Nanobody mutations against a Clostridium phage tail terminator

A methionine lies among the strands that form the binding site on this target, a phage tail terminator family protein from Clostridium. Its flexible, nonpolar side chain shares the surface with isoleucines, glutamines and acidic residues. All structures and outcomes here are computed predictions, and none comes from a measurement.

Target sequence: MVAYNDIRNAFKTIITENYNGIPIYDESIQQGFKAPAFFMQLIPINGERENKNSKSRLMMMDVQYFPKDNSTDDAFDVVDGLENLFRDSIDVNGRSLKLEYTQYQTEYDGTGIVLHFNIFINYFELIREEPTGETASEVIVKGV

Starting nanobody: EVQLVESGGGLVQAGGSLRLSCVASGITSSLFVMAWYRQPPGNERDWVATIVYEITFYADSVKGRFTVSRDNAKNTLYLQMNSLEPEDTATYYCWDNRRGIWGQGTLVTVSS

Predicted complex (target, then binder):
């Protein structure tokens, strides 16, 4: 199983290495930041209960970018860069998670441009196979 | 201070249509990730649909029948429900992902 924080850290590492000097904030910061800046949020898209039909997980990493000086050119440069970084897959703790596609959209926040670069991640989360010797762990006091 | 208020629920015959609204108040920035969930009587909340800007995602049970949409000028999320079935009976909730808040819910009852 891949932890959500492992996914977040993998994306953070790639972005930090390629956009040195631009801070990445968590979503709890509401003010007191200055552009350019990144924010990141991992969003589960299908929030279904643990039905038997929930064997695959679709998630979205929303990478937000506030461009320097409200520059549209800067925003598009970042789009090109992020598309190049996130083409096919991302390695998370030795597992290769498939990136289904990317999509971006700009938004005007009353005061300026915010780029949303969305990276869609699809991976299988196996329903727990019944471990043969540990089901209900009856047997052995270990266990035994 | 942000509040979500759902409306548009009610009683409808099977095969009918209903449109739910979720109005957000106290918003200082745009809505961008919103979702609908529903809680059938005696059951847990189930995911129904999510909208991310112009991209929509649906649970298999509602795909083709329900449409989620958004009007950012009105800070309103919509759920158009068509071809309603008795199994769609539930309290429907909207969810604002950015702020981690739920609405109060609106009851939809689909009769045979």
């Amino acid at each position: 199983m891949v932890a959500y924080n492992d996914i977040r850290n993998a994306f953070k590492t790639i972005i930090t290495e390629n956009y040195n000097g631009i801070p990445i904030y968590d979503e709890s910061i509401q003010q007191g930041f200055k552009a350019p800046a990144f924010f990141m949020q991992l969003i589960p898209i299908n929030g279904e209960r643990e039905n038997k039909n929930s064997k695959s997980r679709l998630m979205m990493m929303d990478v937000q970018y506030f461009p320097k000086d409200n520059s549209t050119d800067d925003a598009f440069d970042v789009v090109d860069g992020l598309e190049n970084l996130f083409r096919d897959s991302i390695d998370v703790n030795g597992r290769s998670l498939k990136l289904e596609y990317t999509q971006y959209q700009t938004e005007y926040d009353g005061t300026g441009i915010v780029l949303h670069f969305n990276i869609f991640i699809n991976y299988f989360e196996l329903i727990r196979e019944e471990p043969t010797g540990e089901t209900a762990s009856e047997v052995i006091v270990k266990g035994v | 201070e942000v509040q979500l208020v759902e409306s548009g629920g009610g009683l409808v015959q099977a095969g009918g249509s209903l449109r739910l609204s979720c109005v957000a108040s106290g918003i200082t920035s745009s809505l961008f990730v919103m979702a609908w969930y529903r809680q059938p009587p005696g059951n847990e909340r189930d995911w129904v649909a999510t909208i991310v800007y112009e991209i929509t995602f649906y649970a298999d049970s509602v795909k083709g029948r329900f449409t989620v949409s958004r009007d950012n000028a009105k800070n309103t999320l919509y759920l158009q429900m068509n071809s309603l079935e008795p199994e769609d009976t539930a309290t429907y909730y909207c969810w604002d992902n950015r702020r981690g808040i739920w609405g109060q819910g609106t009851l939809v009852t689909v009769s045979s």

Numbering is sequential along each chain and follows no antibody scheme. In the starting model, the binder's CDR2 places V52 on that methionine, target M60, while binder Y53 lies against target Q105, E107 and H116. Binder I55 and F57 meet target F120, and binder T50 and framework W47 hydrogen-bond to the backbone of target I45. From CDR1, S30 bonds to target E107, F32 covers target D62 and H116, and V33 touches target I43. CDR3 reaches target Q41 through N97. Each trial mutates the parent sequence, meaning the best design so far.

Trial 1 makes V52->Y/Y53->Q in CDR2, and the modelled interface deteriorates. In the parent sequence, V52 rests on target M60 and Y53 hydrogen-bonds to target E107 and H116. The variant cannot be placed reliably, so its contacts are unknown. Crowding at 52 and loss of the ring at 53 are both possible causes.

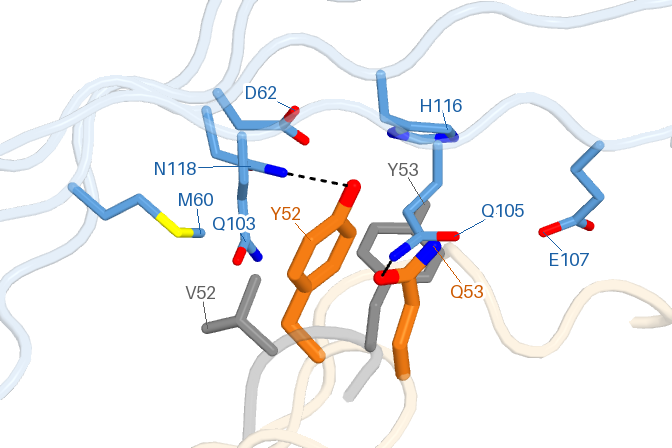
Binder V52->Y/Y53->Q near target M60, E107 and H116, with old side chains gray, new ones orange and target residues blue. In every panel, a dashed line is a polar contact in that particular model; the text counts only contacts that most of the models share.

With Y53->G/F57->I, trial 2 also sees the modelled interface deteriorate. Two CDR2 rings disappear together, including the one that covers target I45, L58 and F120 from position 57. No dependable pose emerges. Reduced nonpolar coverage is a reasonable explanation, but neither mutation is tested alone.

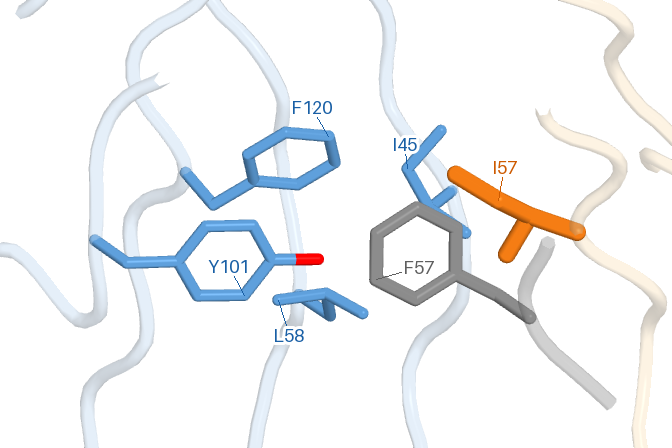
Binder F57->I beside target I45, L58, Y101 and F120.

Trial 3 combines S30->T/V33->I/Y53->G and leaves the modelled interface about level, so the parent sequence stays. T30 keeps the hydrogen bond to target E107, I33 trades target I43 for M60, and G53 only grazes target Q103 and Q105. The binder shifts, bringing F32 against target Q105 and N118 and letting the V52 backbone bond to target Q103. These gains may offset the missing tyrosine.

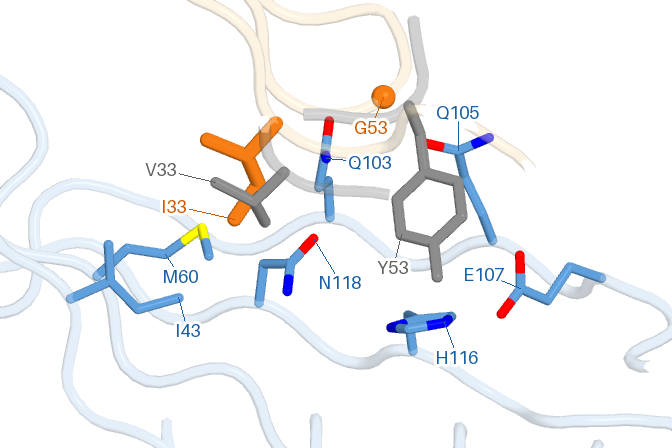
Binder V33->I/Y53->G with target I43, M60, Q103 and Q105.

Trial 4 introduces S29->R in CDR1, and the modelled interface improves. Serine scarcely reaches target D109, whereas arginine hydrogen-bonds to target Q30. Packing is also added between binder F32 and target M60, binder Y53 and target Q103, and binder I55 and target Y101. The long side chain probably helps by reaching polar partners beyond the range of serine. R29 enters the parent sequence.

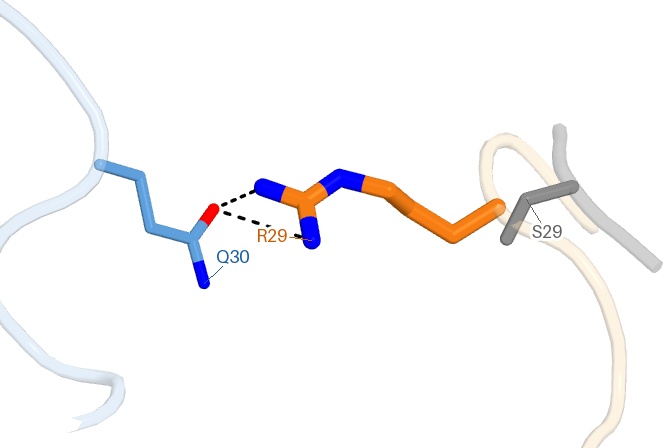
Binder S29->R and target Q30, with the old binder laid onto the new pose.

In trial 5, N97->A/R98->Y in CDR3 improves the modelled interface. N97, by now resting on target I43, gives way to an alanine with little contact. R98 has no consistent partner, but Y98 lies against target I43 and D62, hydrogen-bonds to D62 and bonds through its backbone to target Q41. Binder F32 leaves target M60 and D62 for E107. A ring tipped with a hydroxyl seems suited to this mixed patch, although the two mutations are not separated. Both are carried forward.

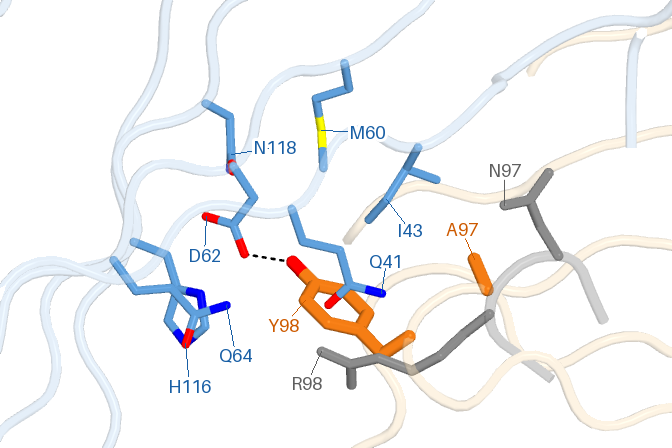
Binder N97->A/R98->Y among target Q41, I43, D62 and Q64.

Trial 6 changes one CDR2 residue, I55->Q, and the modelled interface improves. Isoleucine simply leans on target Y101, while glutamine hydrogen-bonds to both Y101 and Q103 of the target. The likely advantage is that an amide can pair with the polar groups of these strand residues, which a hydrocarbon cannot do. Q55 joins the parent sequence.

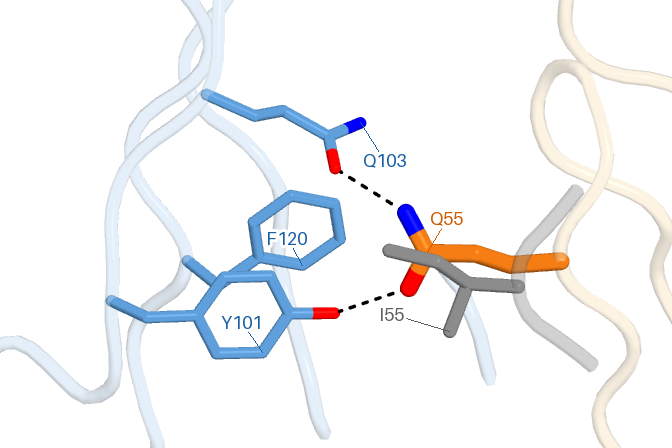
Binder I55->Q facing target Y101, Q103 and F120.

Under T50->I, the CDR2 mutation of trial 7, the modelled interface deteriorates. Both side chains touch target I45, but only threonine hydrogen-bonds to its backbone. New contacts elsewhere, including a bond from the binder A97 backbone to target Q41, do not make up the difference. The exposed target backbone appears to need the hydroxyl as a partner, and T50 stays.

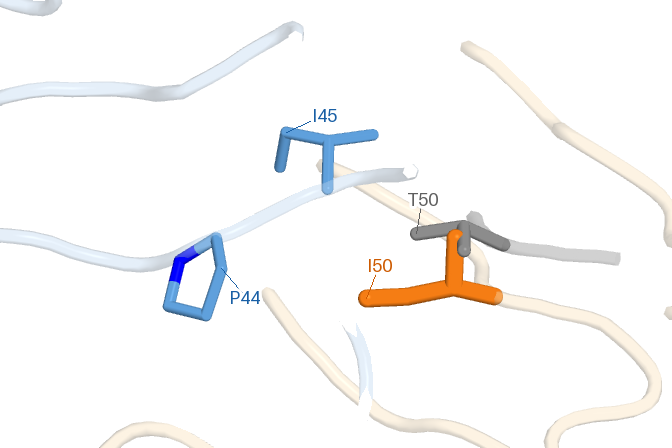
Binder T50->I next to target P44 and I45.

Trial 8 enlarges a CDR2 ring with Y53->W, and the modelled interface is essentially unchanged. Y53 now lies on target Q105 and bonds to target N118. Tryptophan does both and also reaches target H116. Binder R29 and Y98 gain bonds to target Q64, but binder Q55 loses its bond to target Q103 and some packing is lost too. The exchanges seem to cancel, and the parent sequence keeps tyrosine.

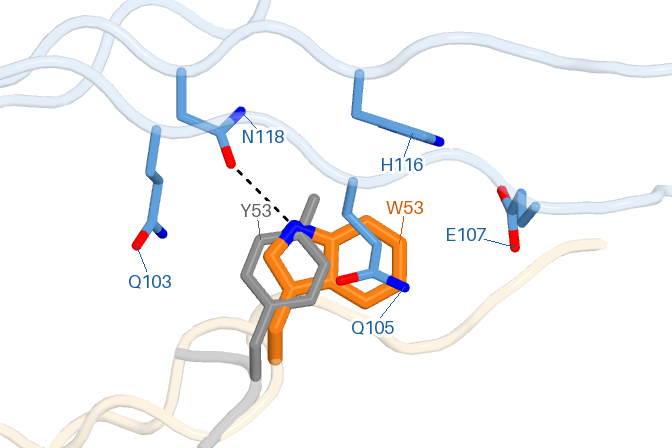
Binder Y53->W against target Q105, H116 and N118.

Trial 9 pairs A59->H/A97->L, and the modelled interface deteriorates. In CDR2, A59 brushes target E48, while H59 finds no lasting contact. In CDR3, L97 packs against target I43, which alanine hardly reaches. However, the bonds from binder S30 to target E107 and binder Y53 to target N118 disappear. The added bulk may unsettle the wider fit, and neither mutation is kept.

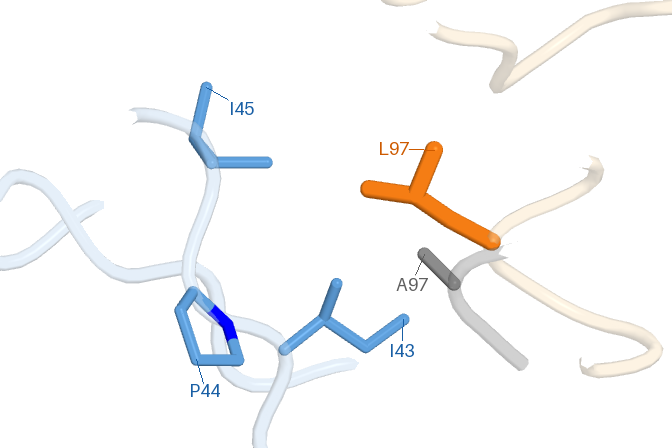
Binder A97->L alongside target I43, P44 and I45.

After Y53->L/F57->N in trial 10, the modelled interface deteriorates sharply. L53 touches target Q103 and Q105 but cannot supply the side-chain bond to N118. N57 stays on target I45 and loses L58. The pair puts a nonpolar residue on a polar patch and a polar residue on a nonpolar one, which plausibly explains the large decline.

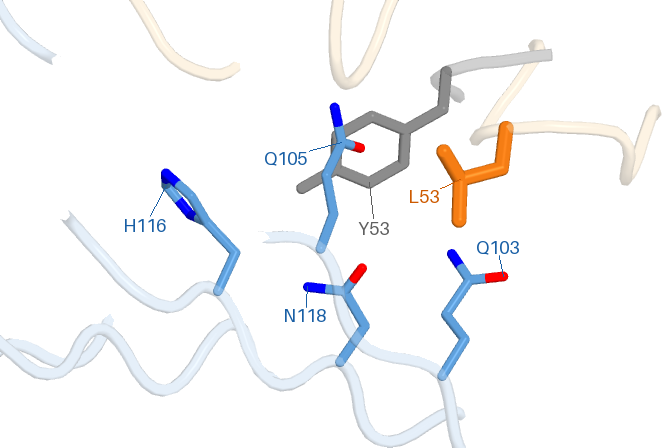
Binder Y53->L with target Q103, Q105, H116 and N118.

Trial 11 applies T50->I/Y53->H/W95->Y, and again the modelled interface deteriorates greatly. In the parent sequence, T50 bonds to the backbone of target I45, Y53 bonds to target N118, and W95 of CDR3 rests on target P44. The variant's placement is too uncertain for contacts to be read. T50->I is unfavorable alone, but the share of the two smaller rings is unknown.

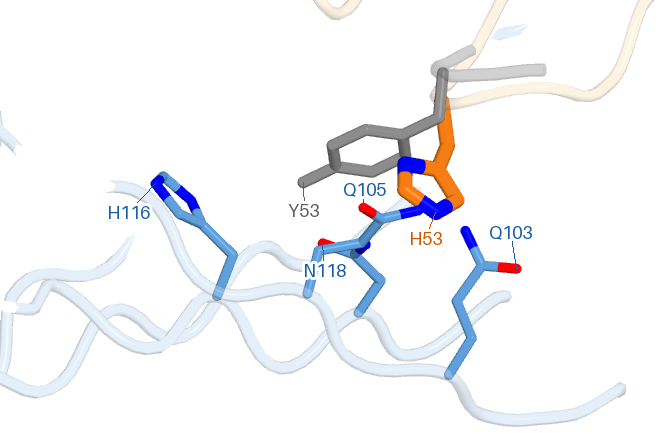
Binder Y53->H near target Q105, H116 and N118, with the variant laid onto the earlier design's pose.

For trial 12, Y53->W/E54->D/Q55->N, the modelled interface holds roughly steady. W53 adds contact with target H116, neither acid at 54 engages the target consistently, and N55 preserves the bonds to target Y101 and Q103. Binder R29 gains bonds to target Q64 and H116, while binder Y98 slips off target I43. The shorter amide appears adequate in this combination, though the parent sequence is not replaced.

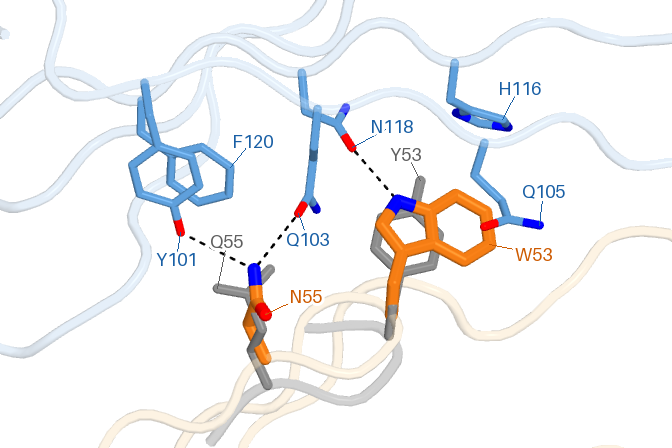
Binder Y53->W/Q55->N across target Y101, Q103, Q105, H116 and N118.

Trial 13 brings in R29->T/S30->N/Q55->H, and the modelled interface deteriorates. In the parent sequence, R29 forms a salt bridge with target E107 and lies against D109, and S30 also bonds to target E107. T29 and N30 lose these contacts. H55 bonds to target Q103 but no longer to Y101. Releasing the acidic patch is a likely cost, although the histidine may contribute.

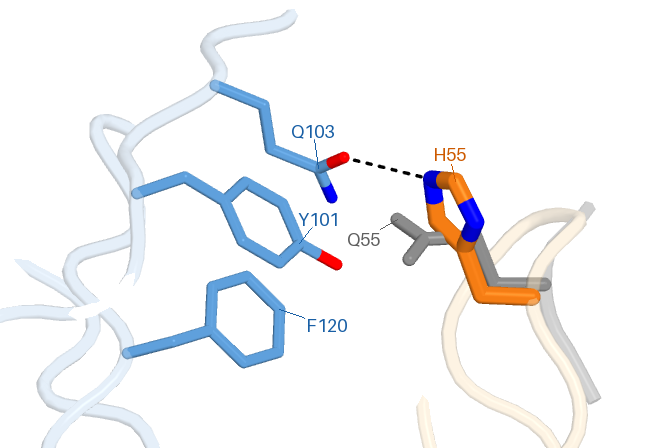
Binder Q55->H beside target Y101, Q103 and F120.

Y53->L/Y98->K, in trial 14, makes the modelled interface deteriorate markedly. Leucine again forfeits the bond to target N118. K98 keeps the backbone bond to target Q41 and lies along that residue, but loses the tyrosine's contacts with target I43 and D62. No salt bridge to D62 appears, suggesting that an opposite charge alone does not replace a well-placed ring.

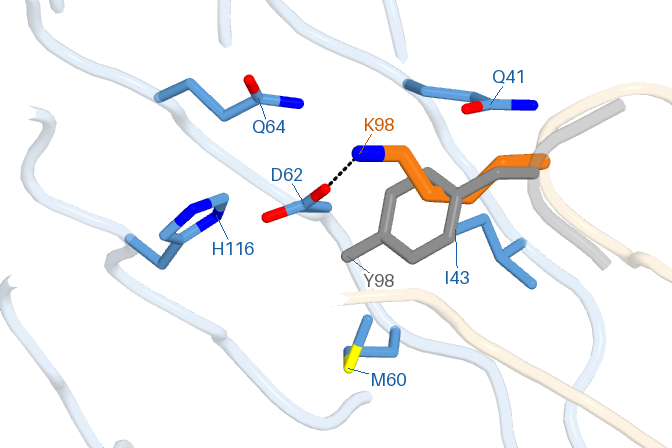
Binder Y98->K among target Q41, I43, D62 and Q64.

Trial 15 lengthens a CDR1 side chain with V33->L, and the modelled interface deteriorates. Both residues touch target I43, so the local contact does not explain the result. Elsewhere, binder F32 leaves target E107, binder V52 leaves target I45, and binder Y53 loses its bond to target N118. Leucine may nudge the neighboring loops out of place.

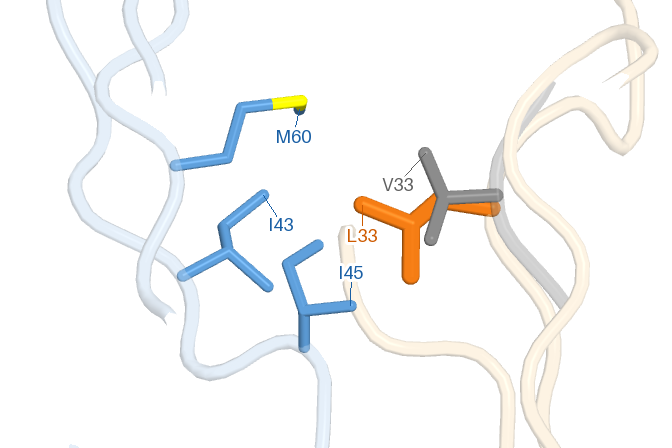
Binder V33->L near target I43, I45 and M60.

With V33->A/Y53->W/E54->D in trial 16, the modelled interface improves. A33 only skims target I43, W53 keeps the contacts with target Q105 and N118 and adds H116, and position 54 still has no regular partner. The pose shifts, and binder R29 gains bonds to target Q64 and H116 and contact with V114, while binder Y98 loses its bond to target D62. Similar R29 contacts arise in trial 12 without a net gain, so they are not the whole explanation. Alanine may give the loops room to settle, but it is not tested alone. All three mutations are kept.

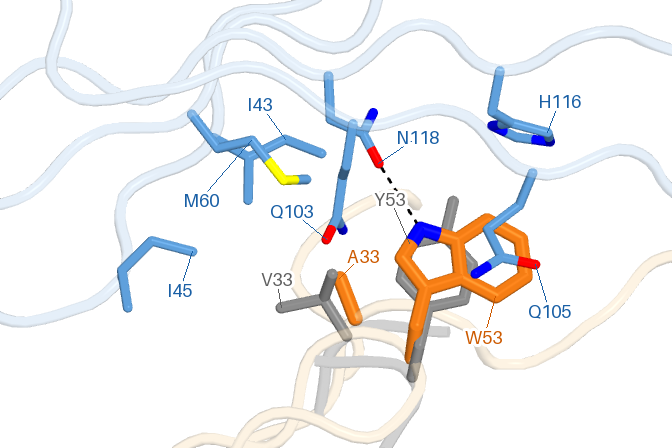
Binder V33->A/Y53->W with target I43, M60, Q105, H116 and N118.

The design from trial 16 is the best overall, carrying S29->R/V33->A/Y53->W/E54->D/I55->Q/N97->A/R98->Y. Its modelled interface is greatly improved over the start and is predicted with confidence.

Final nanobody: EVQLVESGGGLVQAGGSLRLSCVASGITRSLFAMAWYRQPPGNERDWVATIVWDQTFYADSVKGRFTVSRDNAKNTLYLQMNSLEPEDTATYYCWDAYRGIWGQGTLVTVSS

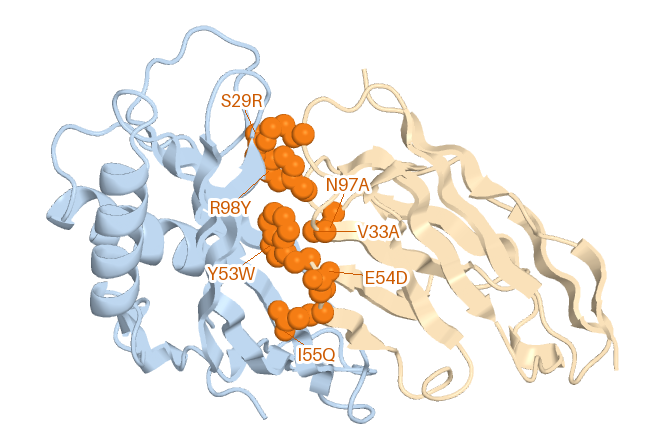
The whole final complex, with the target pale blue, the binder pale orange and side chains that differ from the start as orange spheres.

Against this target, the predictions favor nonpolar packing on target I43, I45, L58 and M60, bordered by hydrogen bonds. Binder F32, V52 and F57 provide much of that packing, with W47 on target N46 and W95 on target P44, although none is mutated alone. The clearest preferences come from single mutations: arginine at binder 29, which ends up reaching target E107, Q64 and H116; threonine at 50 for the backbone of target I45; and an amide at 55 for target Y101 and Q103. Combined mutations suggest a hydroxyl at binder 30, and tyrosine at 98 beside a small residue at 97. At 53, tyrosine and tryptophan serve about equally, each covering target Q105 and bonding to N118.

The predictions disfavor leucine at binder 33 and isoleucine at 50. With less certainty about the individual mutations, they also argue against leucine at 53 or 97, lysine at 98, a bulky ring at 52, and giving up the phenylalanine at 57.